# Nanobody variants against an Actinomycetes DUF4440 domain-containing protein

Target sequence: MSEAENEIVEQHRLIEALLRGEATEESLAAFAGVLTPRFEIWMPDGEVGRRADVVDGIARSAGSDPGLRITIDAVRVVAADIATVVATYDEHHARPDGATSRRSTAVFVRDPDARHGLLWEHLHETWRPDPA

Starting nanobody, numbered sequentially like the target: EVQLVESGGGLVQPGGSLRLSCAASGFFRYFLNMGWFRQAPGQEREFVALIYRETGKTDYSDSARGRFTISRDNAKNTVYLQMNSLKPEDTGVYFCAAVVQGSTDYLAGVAYWGQGTQVTVSS

Predicted starting complex, target first:
Amino acid sequence: MSEAENEIVEQHRLIEALLRGEATEESLAAFAGVLTPRFEIWMPDGEVGRRADVVDGIARSAGSDPGLRITIDAVRVVAADIATVVATYDEHHARPDGATSRRSTAVFVRDPDARHGLLWEHLHETWRPDPA
Amino acid sequence: EVQLVESGGGLVQPGGSLRLSCAASGFFRYFLNMGWFRQAPGQEREFVALIYRETGKTDYSDSARGRFTISRDNAKNTVYLQMNSLKPEDTGVYFCAAVVQGSTDYLAGVAYWGQGTQVTVSS
Repeated sequence: MSEAENEIVEQHRLIEALLRGEATEESLAAFAGVLTPRFEIWMPDGEVGRRADVVDGIARSAGSDPGLRITIDAVRVVAADIATVVATYDEHHARPDGATSRRSTAVFVRDPDARHGLLWEHLHETWRPDPA
Repeated sequence: EVQLVESGGGLVQPGGSLRLSCAASGFFRYFLNMGWFRQAPGQEREFVALIYRETGKTDYSDSARGRFTISRDNAKNTVYLQMNSLKPEDTGVYFCAAVVQGSTDYLAGVAYWGQGTQVTVSS
């Protein structure tokens, strides 16, 4: 698996664990530690979250979704150079009461000290059509 | 600063309709579902309706189901409660609320409350 795929999968494993209430005390720090200070996420509904918004939001929601499963697929590196990696991927959320899917573009900056050599600079998510 | 601002309350005859609005600002709304609660004098706040942020699914109390409809306009960051076939027992203060995603007890999961708007159903 590529460095981008490893990072995307690991970050969503941490998100899943946090929301399921299965995270350790280190899990939030690990989630936050790979976001650059400038990180922005553009949510599927158009809301923009900055690093602090996202970290605070997930911390507030820890344990709130015990039935959630997150699956990542279709990871593709669409551009890369010595400083930057851009990847696209699909993200599937499954719960006992339904499922949703997103298609995303992630922009990473390279940092050799990061857990997979990548930090999240920007994330743009759109809804995929309802799978059910 | 966090703001949930309700409007649209008032006096209406039994069988009538009202549409409540709630404008939200000052917080990151993604991990929160929006809903309505109400409180009659001398009683606890009770759940009325919820709309899930991610899916748009709705949930209603037994007293609201079939008569009330929750909806949203994401571009305006606004949630609505259309109340039809109003009854005197619907009288109370109606509160907009932001509820933590995944809560099974909606009241216990409220992170932010609005100020409330009075609905009075009487002849």

All structures and binding changes were predicted and scored computationally, not measured in the laboratory.

## The three binding loops

The first round put leucine in place of both Phe28 in CDR1 and Gly102 in CDR3. Phe28 had rested against target Met43, Glu47, Val48, Gly49, Asp53 and Val54, while Gly102 grazed target Ser64. Predicted affinity fell sharply, and the starting design remained the running best. The variant could not be placed reliably, perhaps because it lost a broad aromatic surface, a flexible glycine, or both.

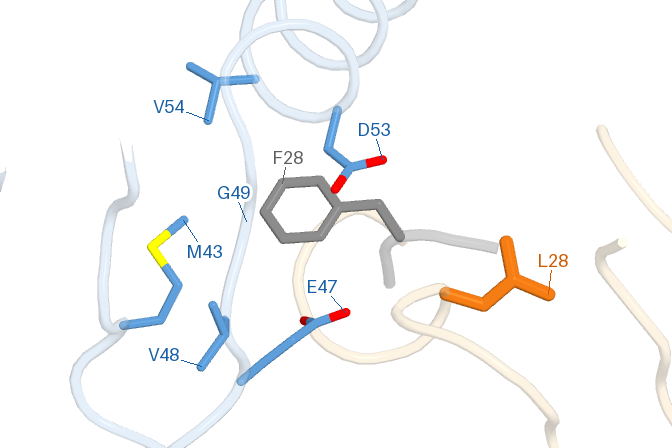
Leucine (orange) in place of Phe28 (gray), overlaid on the earlier pose, with target residues including Met43, Glu47 and Asp53 in blue. The close-ups each come from a single predicted structure, whose polar contacts are dashed; the text goes by what most predictions agree on, which may be fewer bonds.

The second round placed serine at Arg53 in CDR2, which had formed salt bridges with target Asp45 and Glu47, and phenylalanine at Val100 in CDR3, which had touched target Arg60. Computed binding went up, and both edits were carried forward. Ser53 only brushed Asp45, and binder Gln101 lost a backbone hydrogen bond to target Ser64, but Phe100 spread across target Arg60, Ser61 and Ser64. This wider packing may have outweighed the lost bonds, although neither edit was tested alone.

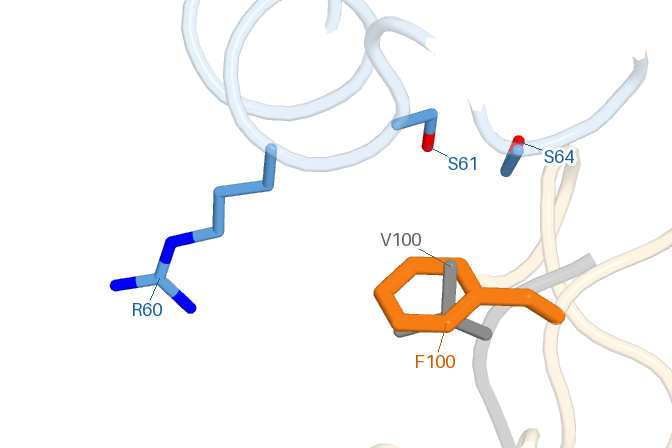
Phenylalanine in place of Val100, beside target Arg60, Ser61 and Ser64.

Next came asparagine in place of Phe31 and glutamine in place of Glu54. Phe31 had lain against target Leu19, Gly57, Ile58 and Ser61. Glu54 had formed salt bridges with target Arg95 and Arg102, hydrogen-bonded to His93 and Thr100, and touched Trp127. Predicted binding was much weaker, and no dependable complex emerged. Removing either a hydrophobic ring or a well-paired charge could have been responsible.

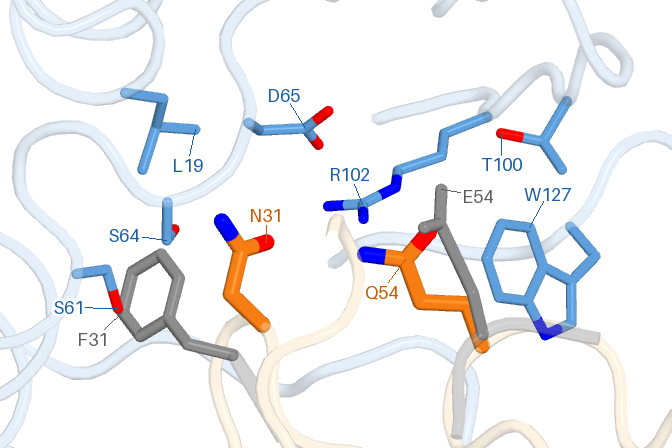
Glutamine in place of Glu54 and asparagine in place of Phe31, with target Leu19, Ser61, Arg102 and Trp127.

The fourth round tested arginine in place of Tyr52 and asparagine in place of Ser53, residues that had skimmed target Asp97 and Asp45, respectively. The variant was superior by the score and became the running best. Arg52 formed a salt bridge with Asp97, Asn53 stayed marginal, and binder Gln101 gained a hydrogen bond to target Asp65. The new charge pair was a plausible cause, though it was not isolated.

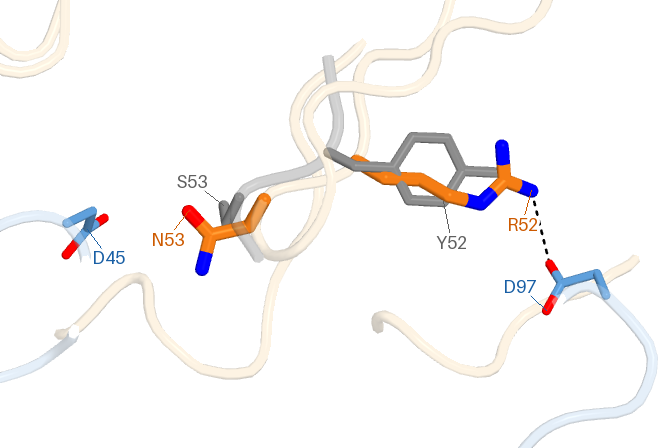
Arginine in place of Tyr52 and asparagine in place of Ser53, with target Asp45 and Asp97.

## CDR1 and its neighbours at the target's helix and strands

Methionine in place of Phe31 was then paired with serine in place of Gly102. The ring had covered helical target residues Gly57, Ile58 and Ser61, and the glycine had lightly touched target Ser64 and Asp65. Computed binding went down steeply. With no trustworthy pose, the cause stayed open: methionine may have substituted poorly for a flat ring, or serine may have constrained CDR3.

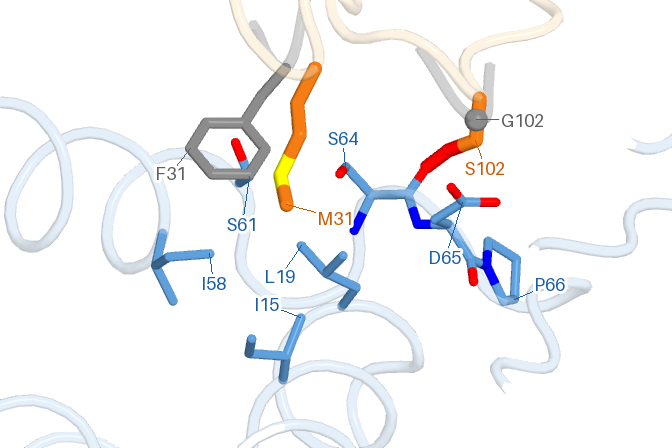
Methionine in place of Phe31 and serine in place of Gly102, with target Ile58, Ser61, Ser64 and Asp65.

The sixth round put glutamate in place of Tyr30 and tyrosine in place of Ser103. Tyr30 had contacted target Met43 and hydrogen-bonded to Arg102 and, through the backbone, Glu47; Ser103 had grazed target Ser64. Predicted affinity fell. Glu30 kept the Met43 contact and paired with Arg102, Tyr103 leaned on Ser64, and binder Glu54 gained a hydrogen bond to target His93. These gains may not have repaid the loss of the Tyr30 ring and the backbone bond.

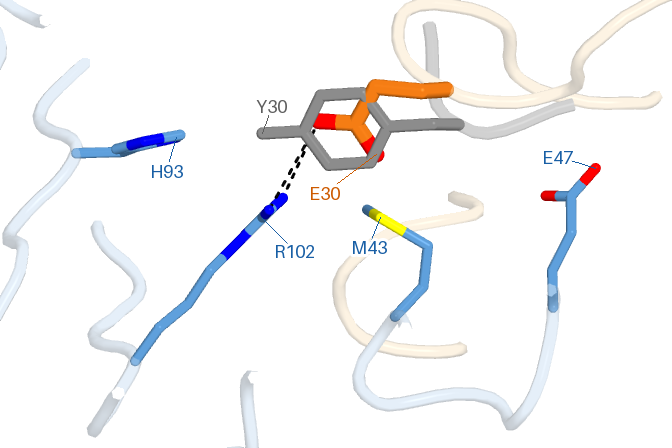
Glutamate in place of Tyr30, among target Met43, Glu47, His93 and Arg102.

A single edit followed, leucine in place of Phe31, whose ring lay on target Gly57, Ile58 and Ser61. This variant was inferior by the score. Leu31 reached only Gly57, and binder Gln101 lost its bond to target Asp65. Hydrophobicity alone seemed insufficient, probably because a flat ring better covered the shallow helical surface around a glycine.

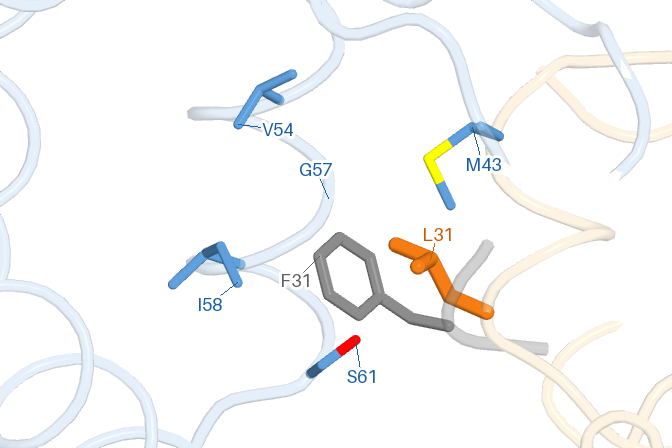
Leucine in place of Phe31, facing target Gly57, Ile58 and Ser61.

The eighth round introduced tyrosine in place of Leu32, which had made no consistent contact with the target. Predicted binding was stronger, and the edit joined the running best. Tyr32 merely brushed target Arg60 and Ser61. Binder Gln101 traded its bond to target Asp65 for contact with Arg95, and binder Phe28 lost touch with target Val54. These contacts did not clearly explain the gain, which may have reflected altered loop positioning.

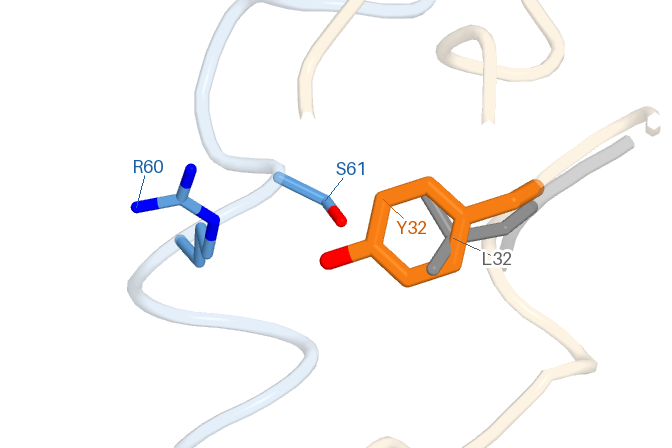
Tyrosine in place of Leu32, near target Arg60 and Ser61.

Tryptophan in place of Tyr30 was combined next with aspartate in place of Glu54. Tyr30 had engaged target Met43 and Glu47, and Glu54 target Arg95, Thr100, Arg102 and Trp127. Computed binding was essentially unchanged, and neither edit was kept. Trp30 added contacts with target Pro44, Asp45, Arg102 and Trp127, whereas the shorter Asp54 lost Arg102 and Thr100, and binder Arg52 came near the like-charged target Arg95. Gains and losses may have cancelled.

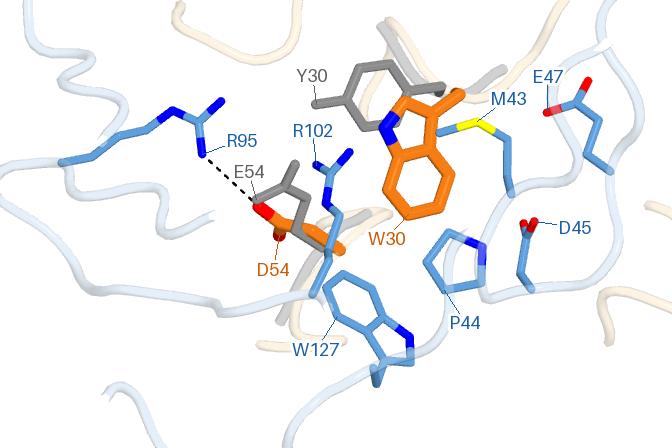
Tryptophan in place of Tyr30 and aspartate in place of Glu54, with target Met43, Arg95, Arg102 and Trp127.

The tenth round put leucine in place of Phe31, then touching target Gly57 and Ile58, and aspartate in place of Phe100, which spanned target Arg60, Ser61 and Ser64. Predicted affinity fell. Leu31 kept its neighbours, but Asp100 retained only Ser64 and formed no salt bridge with Arg60. Binder Tyr112 also lost its hold on Arg60, and binder Arg29 its bridge to target Asp45. Reduced packing probably mattered, but Leu31 had been unfavorable alone, leaving the aspartate's share uncertain.

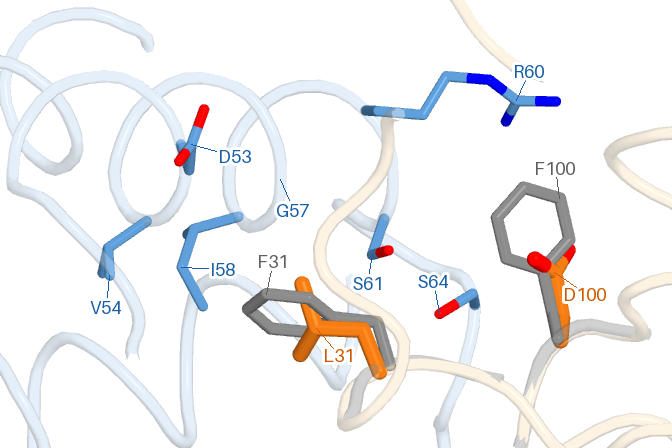
Leucine in place of Phe31 and aspartate in place of Phe100, with target Gly57, Ile58, Arg60 and Ser64.

## The flanks of CDR1 and the CDR3 tip

The eleventh round tried tyrosine in place of Phe28, which sat against target Met43, Glu47, Gly49 and Asp53. The result was far inferior by the score. Tyr28 kept those contacts and added target Val54, so lost contacts did not explain it. One possibility was the cost of burying a hydroxyl without a hydrogen-bonding partner.

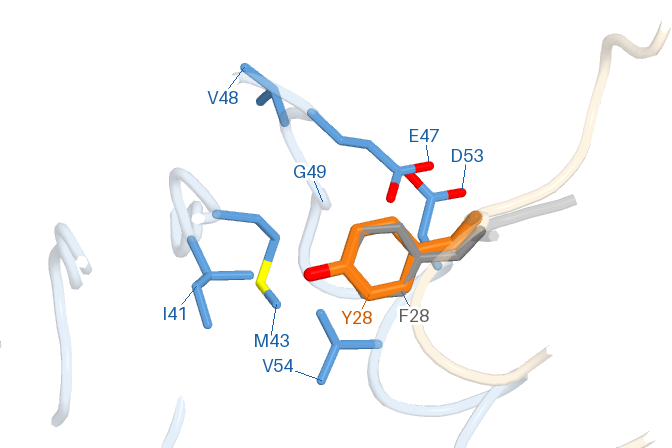
Tyrosine in place of Phe28, among target Ile41, Met43, Gly49, Asp53 and Val54.

One position earlier, tyrosine in place of Phe27 altered a residue that only skimmed target Glu47. Predicted affinity held about level, and the running best kept phenylalanine. Tyr27 was equally peripheral, which probably explained why the hydroxyl was tolerated.

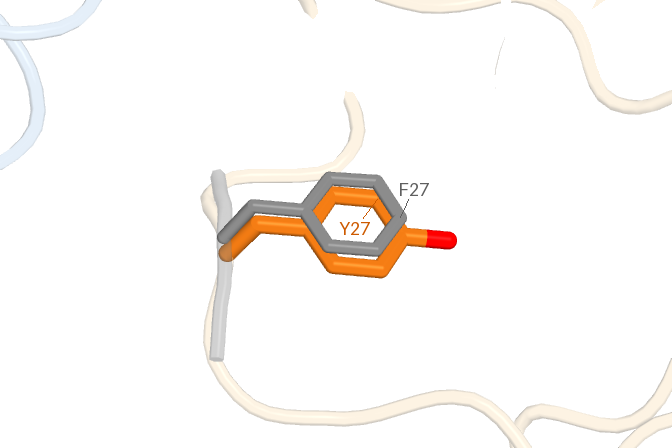
Tyrosine in place of Phe27, with no target residue near enough to show.

Proline was then put in place of Tyr32, a glancing neighbour of target Arg60 and Ser61. Computed binding went down greatly, and the nanobody had no reliable placement. Proline restricts the backbone and lacks an amide hydrogen, so it may have distorted the adjoining CDR1 contacts.

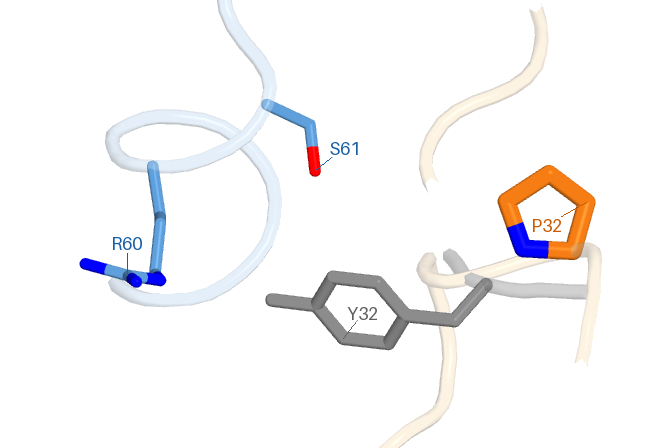
Proline in place of Tyr32, overlaid on the earlier pose beside target Arg60 and Ser61.

The fourteenth round put phenylalanine in place of both Arg29 and Tyr32. Arg29 had formed a salt bridge with target Asp45 and lain along Glu47 with a backbone hydrogen bond, while Tyr32 bordered target Arg60 and Ser61. Predicted binding was far weaker. Phe29 preserved the Glu47 contacts but not the salt bridge, and Phe32 had no lasting target contact. Losing a positive charge beside acidic residues was a likely cause, though the missing hydroxyl may have contributed.

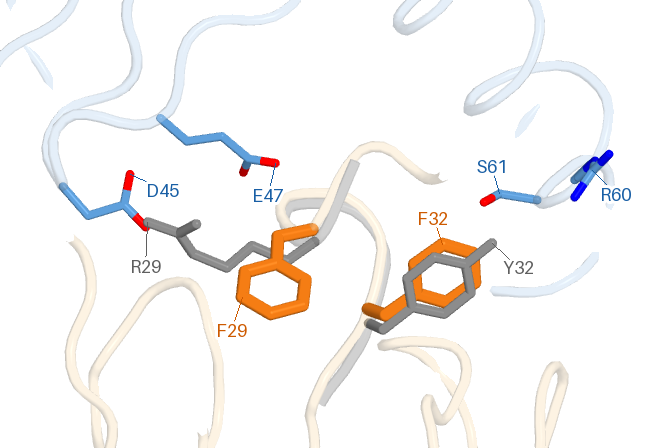
Phenylalanine in place of Arg29 and Tyr32, with target Asp45, Glu47, Arg60 and Ser61.

The fifteenth round combined serine in place of Arg29, the partner of target Asp45 and Glu47, with arginine in place of Gln101, which had hydrogen-bonded to target Arg95. Predicted affinity fell steeply. Ser29 bonded to Glu47 but lost Asp45, and binder Tyr30 lost its backbone bond to Glu47. Arg101 paired with target Asp65 while approaching the positive Arg95. The missing Asp45 bridge, the new repulsion, or both may have been responsible.

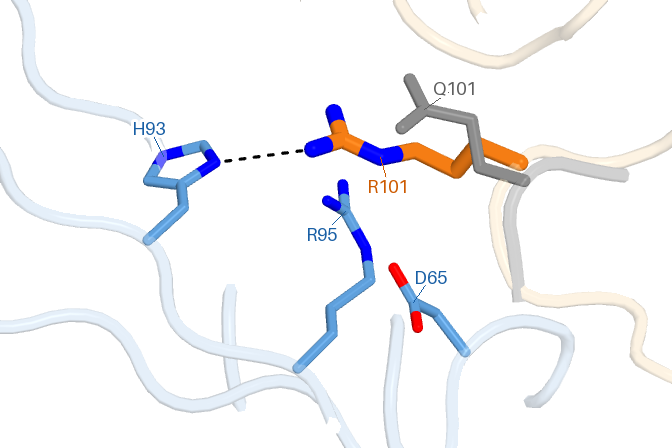
Arginine in place of Gln101, with target Asp65, His93 and Arg95.

## The interface as a whole

The best design overall came from the eighth round, carried Tyr32, Arg52, Asn53 and Phe100, and had a confidently modelled interface with far stronger predicted binding than the start.

Its sequence: EVQLVESGGGLVQPGGSLRLSCAASGFFRYFYNMGWFRQAPGQEREFVALIRNETGKTDYSDSARGRFTISRDNAKNTVYLQMNSLKPEDTGVYFCAAVFQGSTDYLAGVAYWGQGTQVTVSS

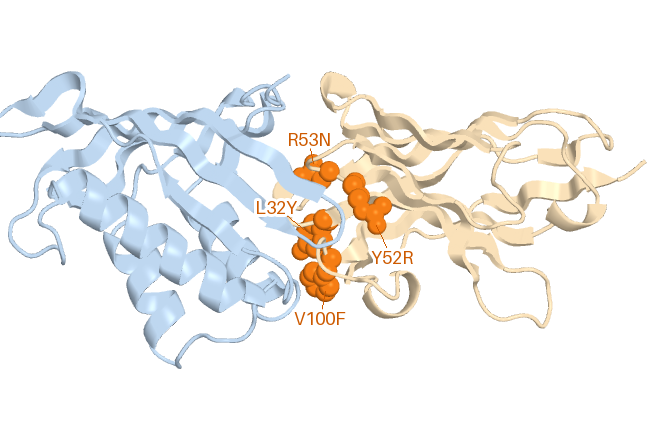
The final complex, with the target pale blue, the binder pale orange and side chains that differ from the start as orange spheres.

The predictions favored a binder anchored by CDR1, with Phe28 against the target surface around Met43 and Gly49, Arg29 paired with target Asp45, an aromatic residue at position 30, and Phe31 on the target helix at Gly57 and Ile58. Tyrosine was preferred at binder position 32, the only gain traced to a single edit.

In CDR2 they favored complementary charges, with Arg52 facing target Asp97 and Glu54 reaching both target Arg95 and Arg102. In CDR3 the favored design had aromatic Phe100 and Tyr112 against target Arg60, and neutral Gln101 beside target Arg95. These preferences were less certain, resting on paired edits or, for Tyr112, on contacts alone.

The predictions argued directly against tyrosine at binder position 28, leucine at 31 and proline at 32. More tentatively, they disfavored removing the charge of Arg29 or Glu54, placing an acid at 30 or 100, and replacing Gly102.